Scientist: The site on our target, an SseB N-terminal domain-containing protein from Pseudonocardia, mixes oily side chains with charged ones. How does a 64-residue minibinder cover the former without stranding the latter away from water?

The target is: MTSPASDLDIDQLAAAVREEPTPANFARLWRAVFTLERWYLIPTGSPDDPRPMLGLVEEQSYLLVFTSERHVKGFAVDQGGVREGRGVAVMTISPMALTNLAPNLIEQGVSGVLFDQGQSGFAAPVAGLQSLHDQFSDKPRSSTPHVGPEAAADPAR

The starting binder is: MSRRRRRRLREILRIYKFAPKEESDLEVDERGRLRRKDFQLVIVEINGELFFILFFKNRKIKII

Computed backbone of the complex, before any changes:
């Protein structure tokens, strides 16, 4: 029985999209990513006010996100500043919670989310996170007969 | 390259700010797909919606 996505499965799924960019391979990758219970971020800044690590590619900033502890630890070791065996400080966030932060990320000038940098290294635009979540997440939003994703974001007004 | 495909590509690049800096950064593969030498842009249509993924190849990023 195949379990839900593991870090090896996501690496293979990303490679499949890279080699054969078909709708089926695309869907398998994002479904695996968006059905994870949590994503990992690297805290930066002061311990009292940590913020998630960003990367710059061609003057565009990306939020660095990792699909497993193995991926985030591997990235941290590759940076060369982390003591092996001590552990890596990380933050966790659910895919839904990060997706709900997309408007804030856009306001801060973040262009995309970059998953598993140092291994598969694949990114999506921040503006596209809600559509990916709606299409590939297994978290129920109840049967959505026609309601757009943004309409259900904050009913508490 | 068709006008429809070019218009869709420009719209996507504008929304997501993935435009190449220079034409010399680009290559054309054997199927005529345009890509950056150091990354690949994949655009897929599912149920009438366009989805995007960007792969970075051997790219060092600057941590900020």
């Amino acid at each position: 029985m195949t379990s839900p996505a593991s870090d090896l499965d996501i690496d293979q799924l990303a490679a499949a999209v890279r080699e054969e960019p078909t709708p089926a391979n695309f869907a398998r990758l994002w479904r695996a990513v968006f059905t994870l219970e949590r994503w990992y971020l690297i805290p930066t800044g002061s311990p009292d006010d940590p913020r998630p690590m960003l990367g710059l590619v061609e003057e565009q900033s990306y939020l660095l996100v990792f699909t497993s502890e193995r991926h985030v630890k591997g990235f941290a070791v590759d940076q060369g500043g982390v003591r092996e065996g001590r552990g890596v400080a990380v933050m966790t966030i659910s895919p839904m919670a990060l997706t709900n932060l997309a408007p804030n990320l856009i306001e801060q000038g973040v262009s995309g989310v970059l998953f598993d940098q140092g291994q598969s290294g694949f990114a999506a635009p921040v503006a596209g996170l809600q559509s990916l979540h709606d299409q590939f997440s297994d978290k129920p939003r109840s049967s959505t007969p026609h309601v757009g994703p943004e309409a259900a974001a904050d009913p508490a007004r | 390259m068709s006008r429809r495909r070019r218009r869709r590509l420009r719209e996507i690049l504008r929304i997501y700010k993935f435009a190449p800096k220079e034409e010399s950064d680009l290559e054309v593969d054997e199927r005529g797909r345009l890509r950056r030498k150091d990354f690949q842009l994949v655009i897929v249509e599912i149920n009438g919606e366009l989805f995007f993924i960007l792969f970075f190849k051997n790219r060092k990023i600057k941590i900020i």

Colleague: Every structure and outcome here is computed, and no binding has been measured. Each step is compared with the parent, the best design so far.

Scientist: Take binder Arg36 to Leu, Phe55 to Met and Ile61 to Leu together.

Colleague: The starting binder has no reliable placement on the target, so their original contacts are unknown. The trio ranks lower. It is also unplaced, and no single substitution can be blamed.

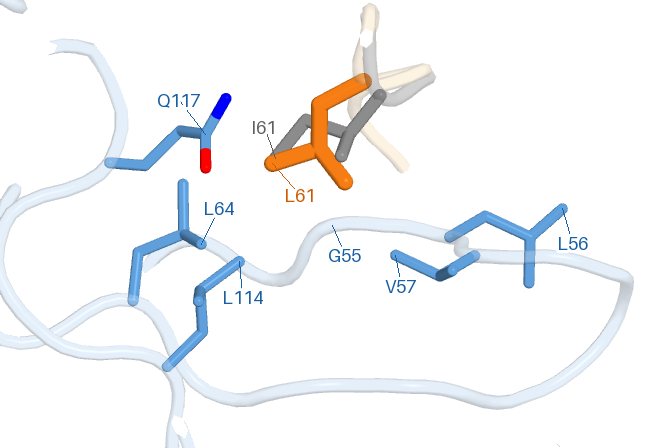
Ile61 to Leu near target Val57, Leu114 and Gln117, with the old side chain gray, the new one orange and target residues blue. Only one of the repeated predictions is pictured each time, with dashes for its possible hydrogen bonds; the discussion ignores those that don't recur across predictions.

Scientist: What about Phe55 to Pro alone, in the binder's third strand?

Colleague: That is predicted to be harmful. The pose stays uncertain, but proline lacks a backbone NH and may disrupt the strand.

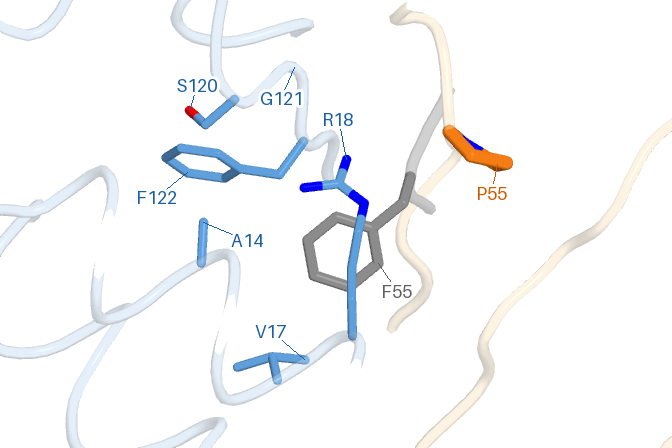
Phe55 to Pro near target Ala14, Val17 and Phe122.

Scientist: And Phe55 to His, which keeps a ring?

Colleague: It too scores below the parent, without a dependable pose. Both replacements give up a large nonpolar ring, which may be the shared cost.

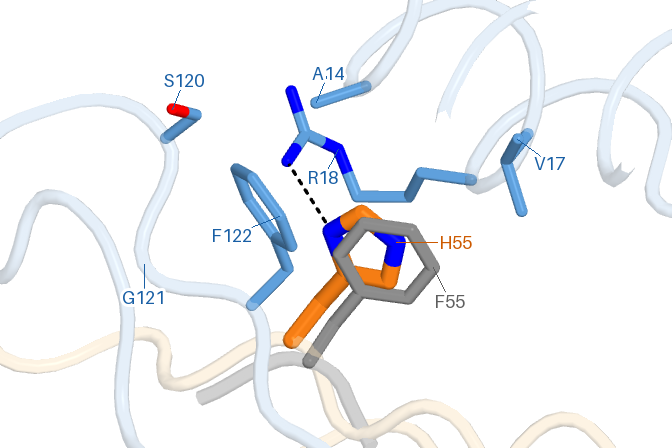
Phe55 to His near target Val17, Arg18 and Phe122.

Scientist: Ile63 to Arg, in the binder's tail?

Colleague: The ranking is about level, and no contacts can be trusted to explain it. The parent stays.

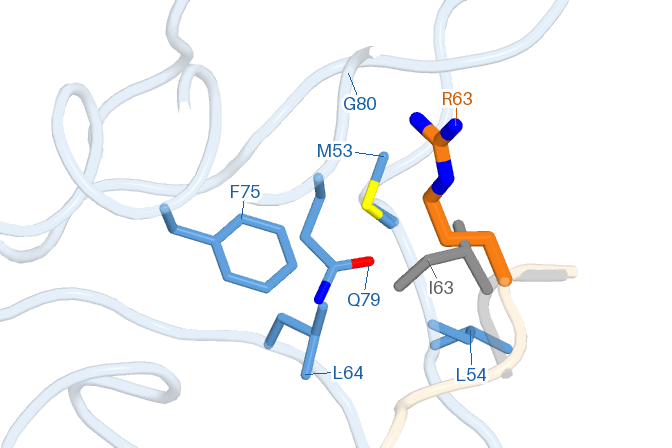
Ile63 to Arg near target Met53, Phe75 and Gln79.

Scientist: Next door, Lys62 to Ala?

Colleague: Removing that charge is predicted to be harmless but no help. The binder remains unplaced, and Lys62 stays.

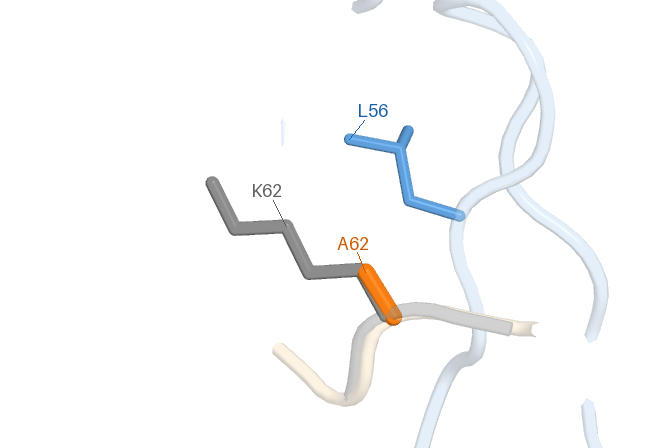
Lys62 to Ala near target Leu56.

Scientist: Suppose we combine three loop substitutions: Asn47 to Leu, Ile61 to Leu and Lys62 to Val.

Colleague: Together they rank worse. The added nonpolar surface brings no settled pose, so the cause is unclear.

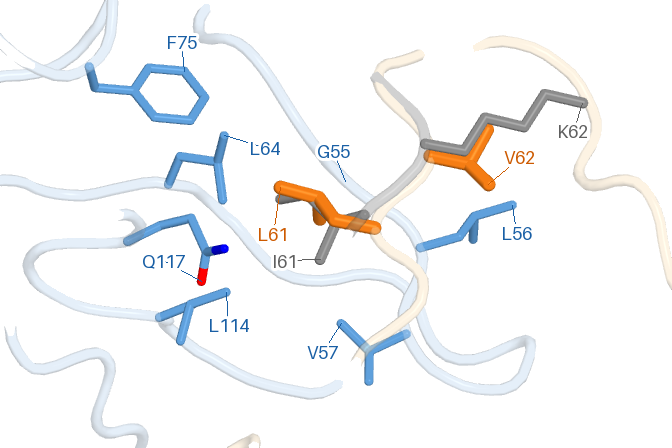
Ile61 to Leu and Lys62 to Val near target Leu56, Val57 and Leu114.

Scientist: Val42 to Ile, in the second strand?

Colleague: Val42 has no assignable partners. This step ranks higher and becomes the parent. The binder now has a credible pose, with Ile42 against target Val17 and Pro21. Isoleucine keeps the branching that suits strands, and its extra carbon plausibly reaches that nonpolar patch.

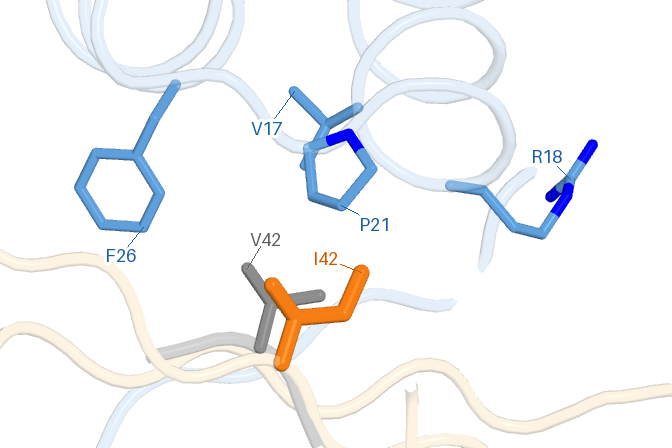
Val42 to Ile near target Val17 and Pro21.

Scientist: From there, Glu49 to Asp, Phe55 to Met and Ile61 to Met?

Colleague: Glu49 hydrogen-bonds to target Ser131. Phe55 lies against target Ala14, Val17, Arg18 and Phe122, and Ile61 against Gly55, Val57 and Gln117. The combination scores far below the parent, and the pose becomes unreliable. A shorter acid might miss the serine, and flexible methionines might fit poorly, but these effects cannot be separated.

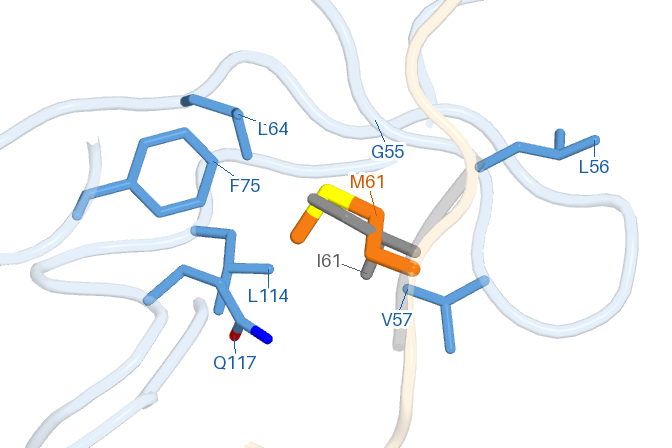
Ile61 to Met near target Gly55, Val57 and Gln117.

Scientist: How about Ile46 to Leu, Leu54 to Ala and Phe55 to Met?

Colleague: Ile46 touches target Phe26, Leu54 shares a backbone hydrogen bond with target Ala123, and Phe55 sits as before. This set ranks worse and loses the defined placement. Reshaping three strand residues may loosen the contact face, though none is individually implicated.

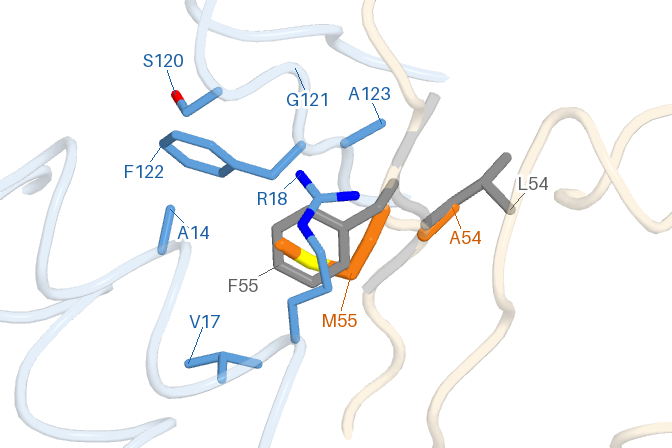
Phe55 to Met and Leu54 to Ala near target Val17, Phe122 and Ala123.

Scientist: And binder Leu54 to Phe by itself?

Colleague: The backbone bond to target Ala123 is again at stake. The substitution is predicted to be harmful, leaving the pose in doubt. Phenylalanine could make the same bond, so its bulk may be what hinders the pairing.

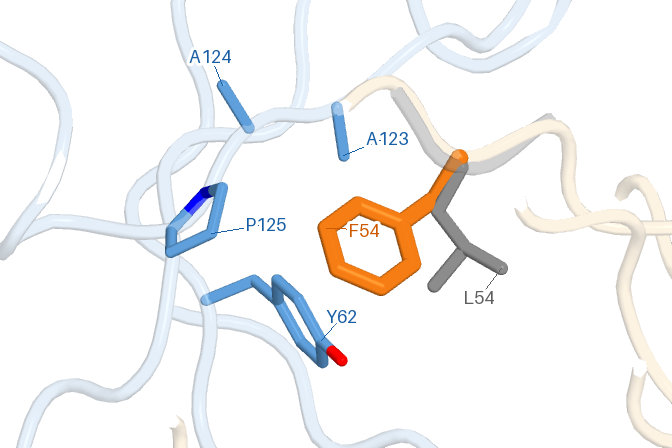
Leu54 to Phe near target Tyr62, Ala123 and Pro125.

Scientist: Phe51 to Ile, earlier in that strand?

Colleague: Phe51 rests against target Phe26, Ser131 and Leu132. Isoleucine ranks lower, with no trustworthy pose. It probably cannot span those helical residues as the broad ring does.

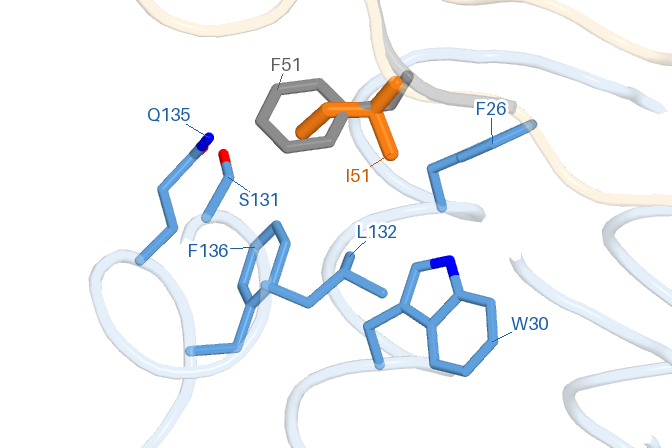
Phe51 to Ile near target Phe26, Ser131 and Leu132.

Scientist: Then Phe56 to Leu?

Colleague: Phe56 contacts target Val57, Tyr62 and Leu114, and its backbone bonds to Gly121. Leucine scores above the parent and is carried forward. It keeps the Leu114 contact and the backbone bond, while binder Phe18 now reaches target Tyr62, perhaps because the smaller side chain makes room. Elsewhere, binder Ile64 gains target Gly55, while binder Arg33 and Ile42 lose target Pro21 and Val17, respectively.

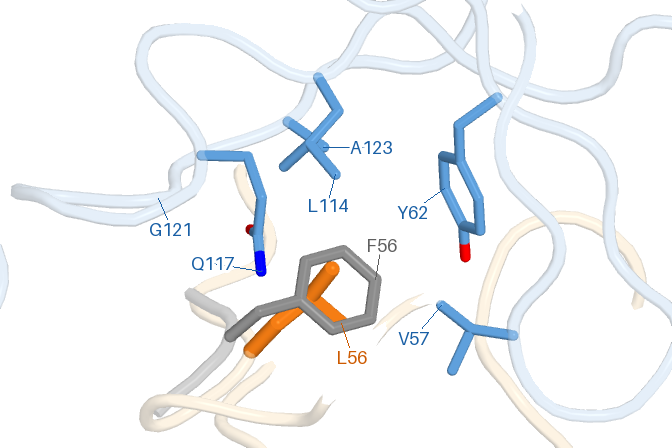
Phe56 to Leu near target Val57, Tyr62 and Leu114.

Scientist: What does Phe52 to Tyr do?

Colleague: Phe52 leans on target Pro125. Adding the hydroxyl makes the design rank worse. Tyr52 only grazes target Phe26 and Ala123 through Pro125, and binder Phe18 loses its contacts with target Ala123 and Ala124 and its backbone bond to Tyr62. New contacts form elsewhere, but the polar tip may sit badly in these nonpolar surroundings.

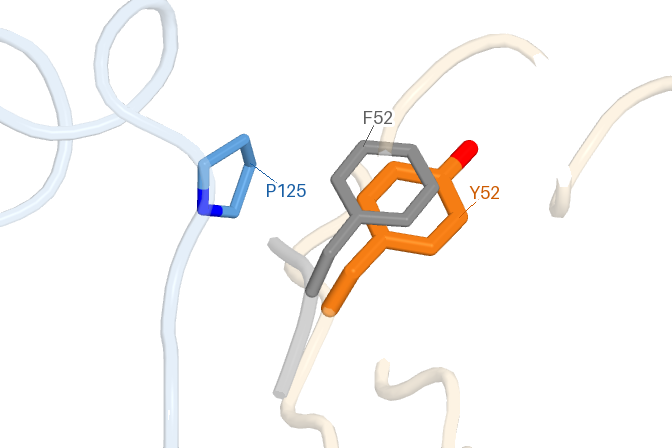
Phe52 to Tyr near target Pro125.

Scientist: Consider Tyr16 to Leu, Lys17 to Gly and Ile53 to Leu.

Colleague: Tyr16, in the binder's helix, has no persistent partner. Lys17 makes a backbone hydrogen bond to target Gln60, and Ile53 nestles among target Val17, Phe26, Trp30 and Phe122. This design ranks far higher and becomes the parent.

Leu16 meets target Tyr62 and Pro125 and makes a backbone bond to Tyr62. Gly17 just brushes target Glu58 and Gln60, while Leu53 keeps the same four partners. Binder Ile12 gains target Pro125, Ile15 bonds to Ser111, and Phe18 trades Tyr62 and Ala123 for Val57. Glycine's flexibility may let the helix settle against the target, but the credit belongs to the three substitutions jointly.

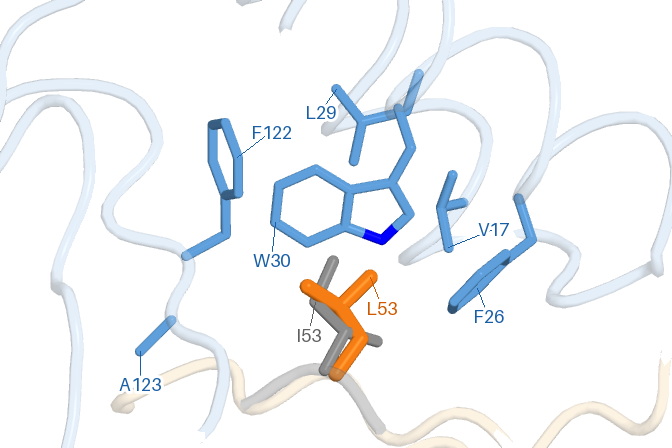
Ile53 to Leu near target Val17, Phe26, Trp30 and Phe122.

Scientist: And Phe18 to Gly, in the adjoining loop?

Colleague: Phe18 covers target Val57 and Glu58. The glycine version scores far below the parent. Gly18 holds no lasting contact, and binder Arg33 loses its hold on target Arg18, Glu19 and Pro21, although binder Arg36 gains a salt bridge to target Glu58. The ring probably anchors this loop, and two consecutive glycines may leave it too mobile.

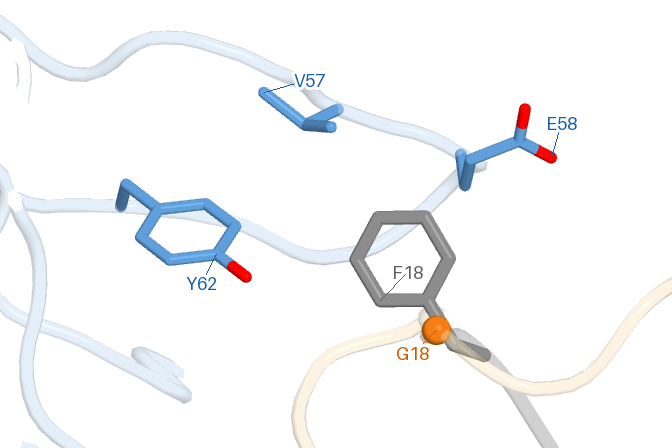
Phe18 to Gly near target Val57, Glu58 and Tyr62.

Scientist: Arg59 to Lys?

Colleague: This loop residue forms a salt bridge with target Glu58 and a backbone bond to Gln117. The swap is predicted to be neutral, so the parent stays. Lysine preserves both interactions and adds a contact with target Val57, suggesting that either positive side chain serves.

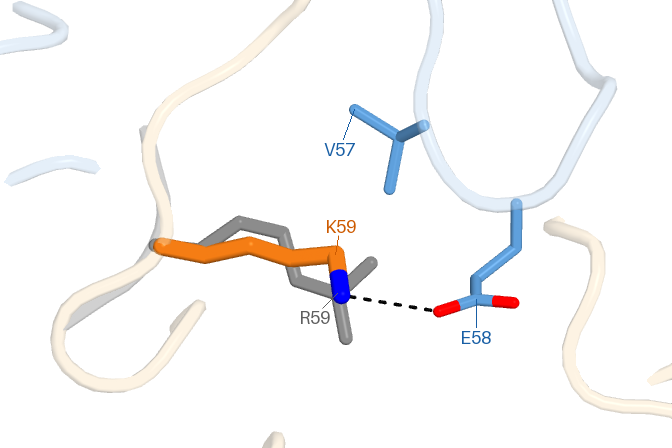
Arg59 to Lys near target Val57 and Glu58.

Scientist: Which design comes out best overall?

Colleague: The one carrying Val42 to Ile, Phe56 to Leu, Tyr16 to Leu, Lys17 to Gly and Ile53 to Leu. It ranks far better than the start, with a confidently predicted interface.

Its sequence is: MSRRRRRRLREILRILGFAPKEESDLEVDERGRLRRKDFQLIIVEINGELFFLLFLKNRKIKII

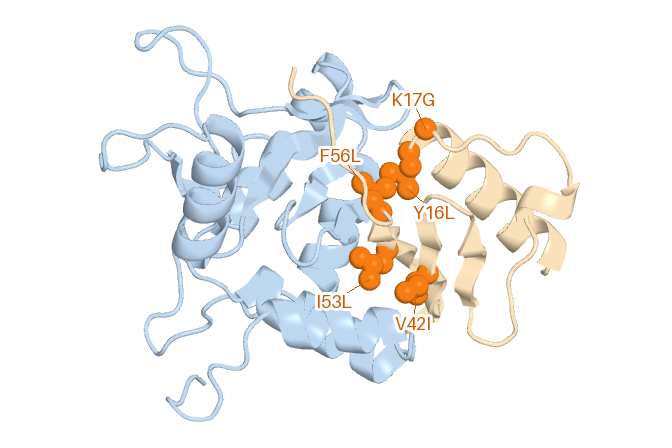
The final complex, with the target pale blue, the binder pale orange and side chains that differ from the start as orange spheres.

Scientist: So what does this target want from a binder?

Colleague: The predictions favor a nonpolar strand face against the target's Val17, Phe26, Trp30 and Phe122. On the binder, that means isoleucine at 42, leucine at 53 and phenylalanine at 51 and 55. Leucine suits binder position 54, whose backbone pairs with target Ala123, and position 56, beside target Leu114.

Around that core, they favor binder Phe18 over target Val57, and Leu16 against target Tyr62 and Pro125, though Leu16 is supported only alongside Gly17 and Leu53. In the model, a positive side chain at binder position 59 meets target Glu58, and the binder's tail pairs its backbone with target Leu54 and Leu56.

They disfavor removing the rings at binder positions 18 and 51, proline or histidine at 55, a hydroxyl on the ring at 52, and phenylalanine in place of leucine at 54 or 56.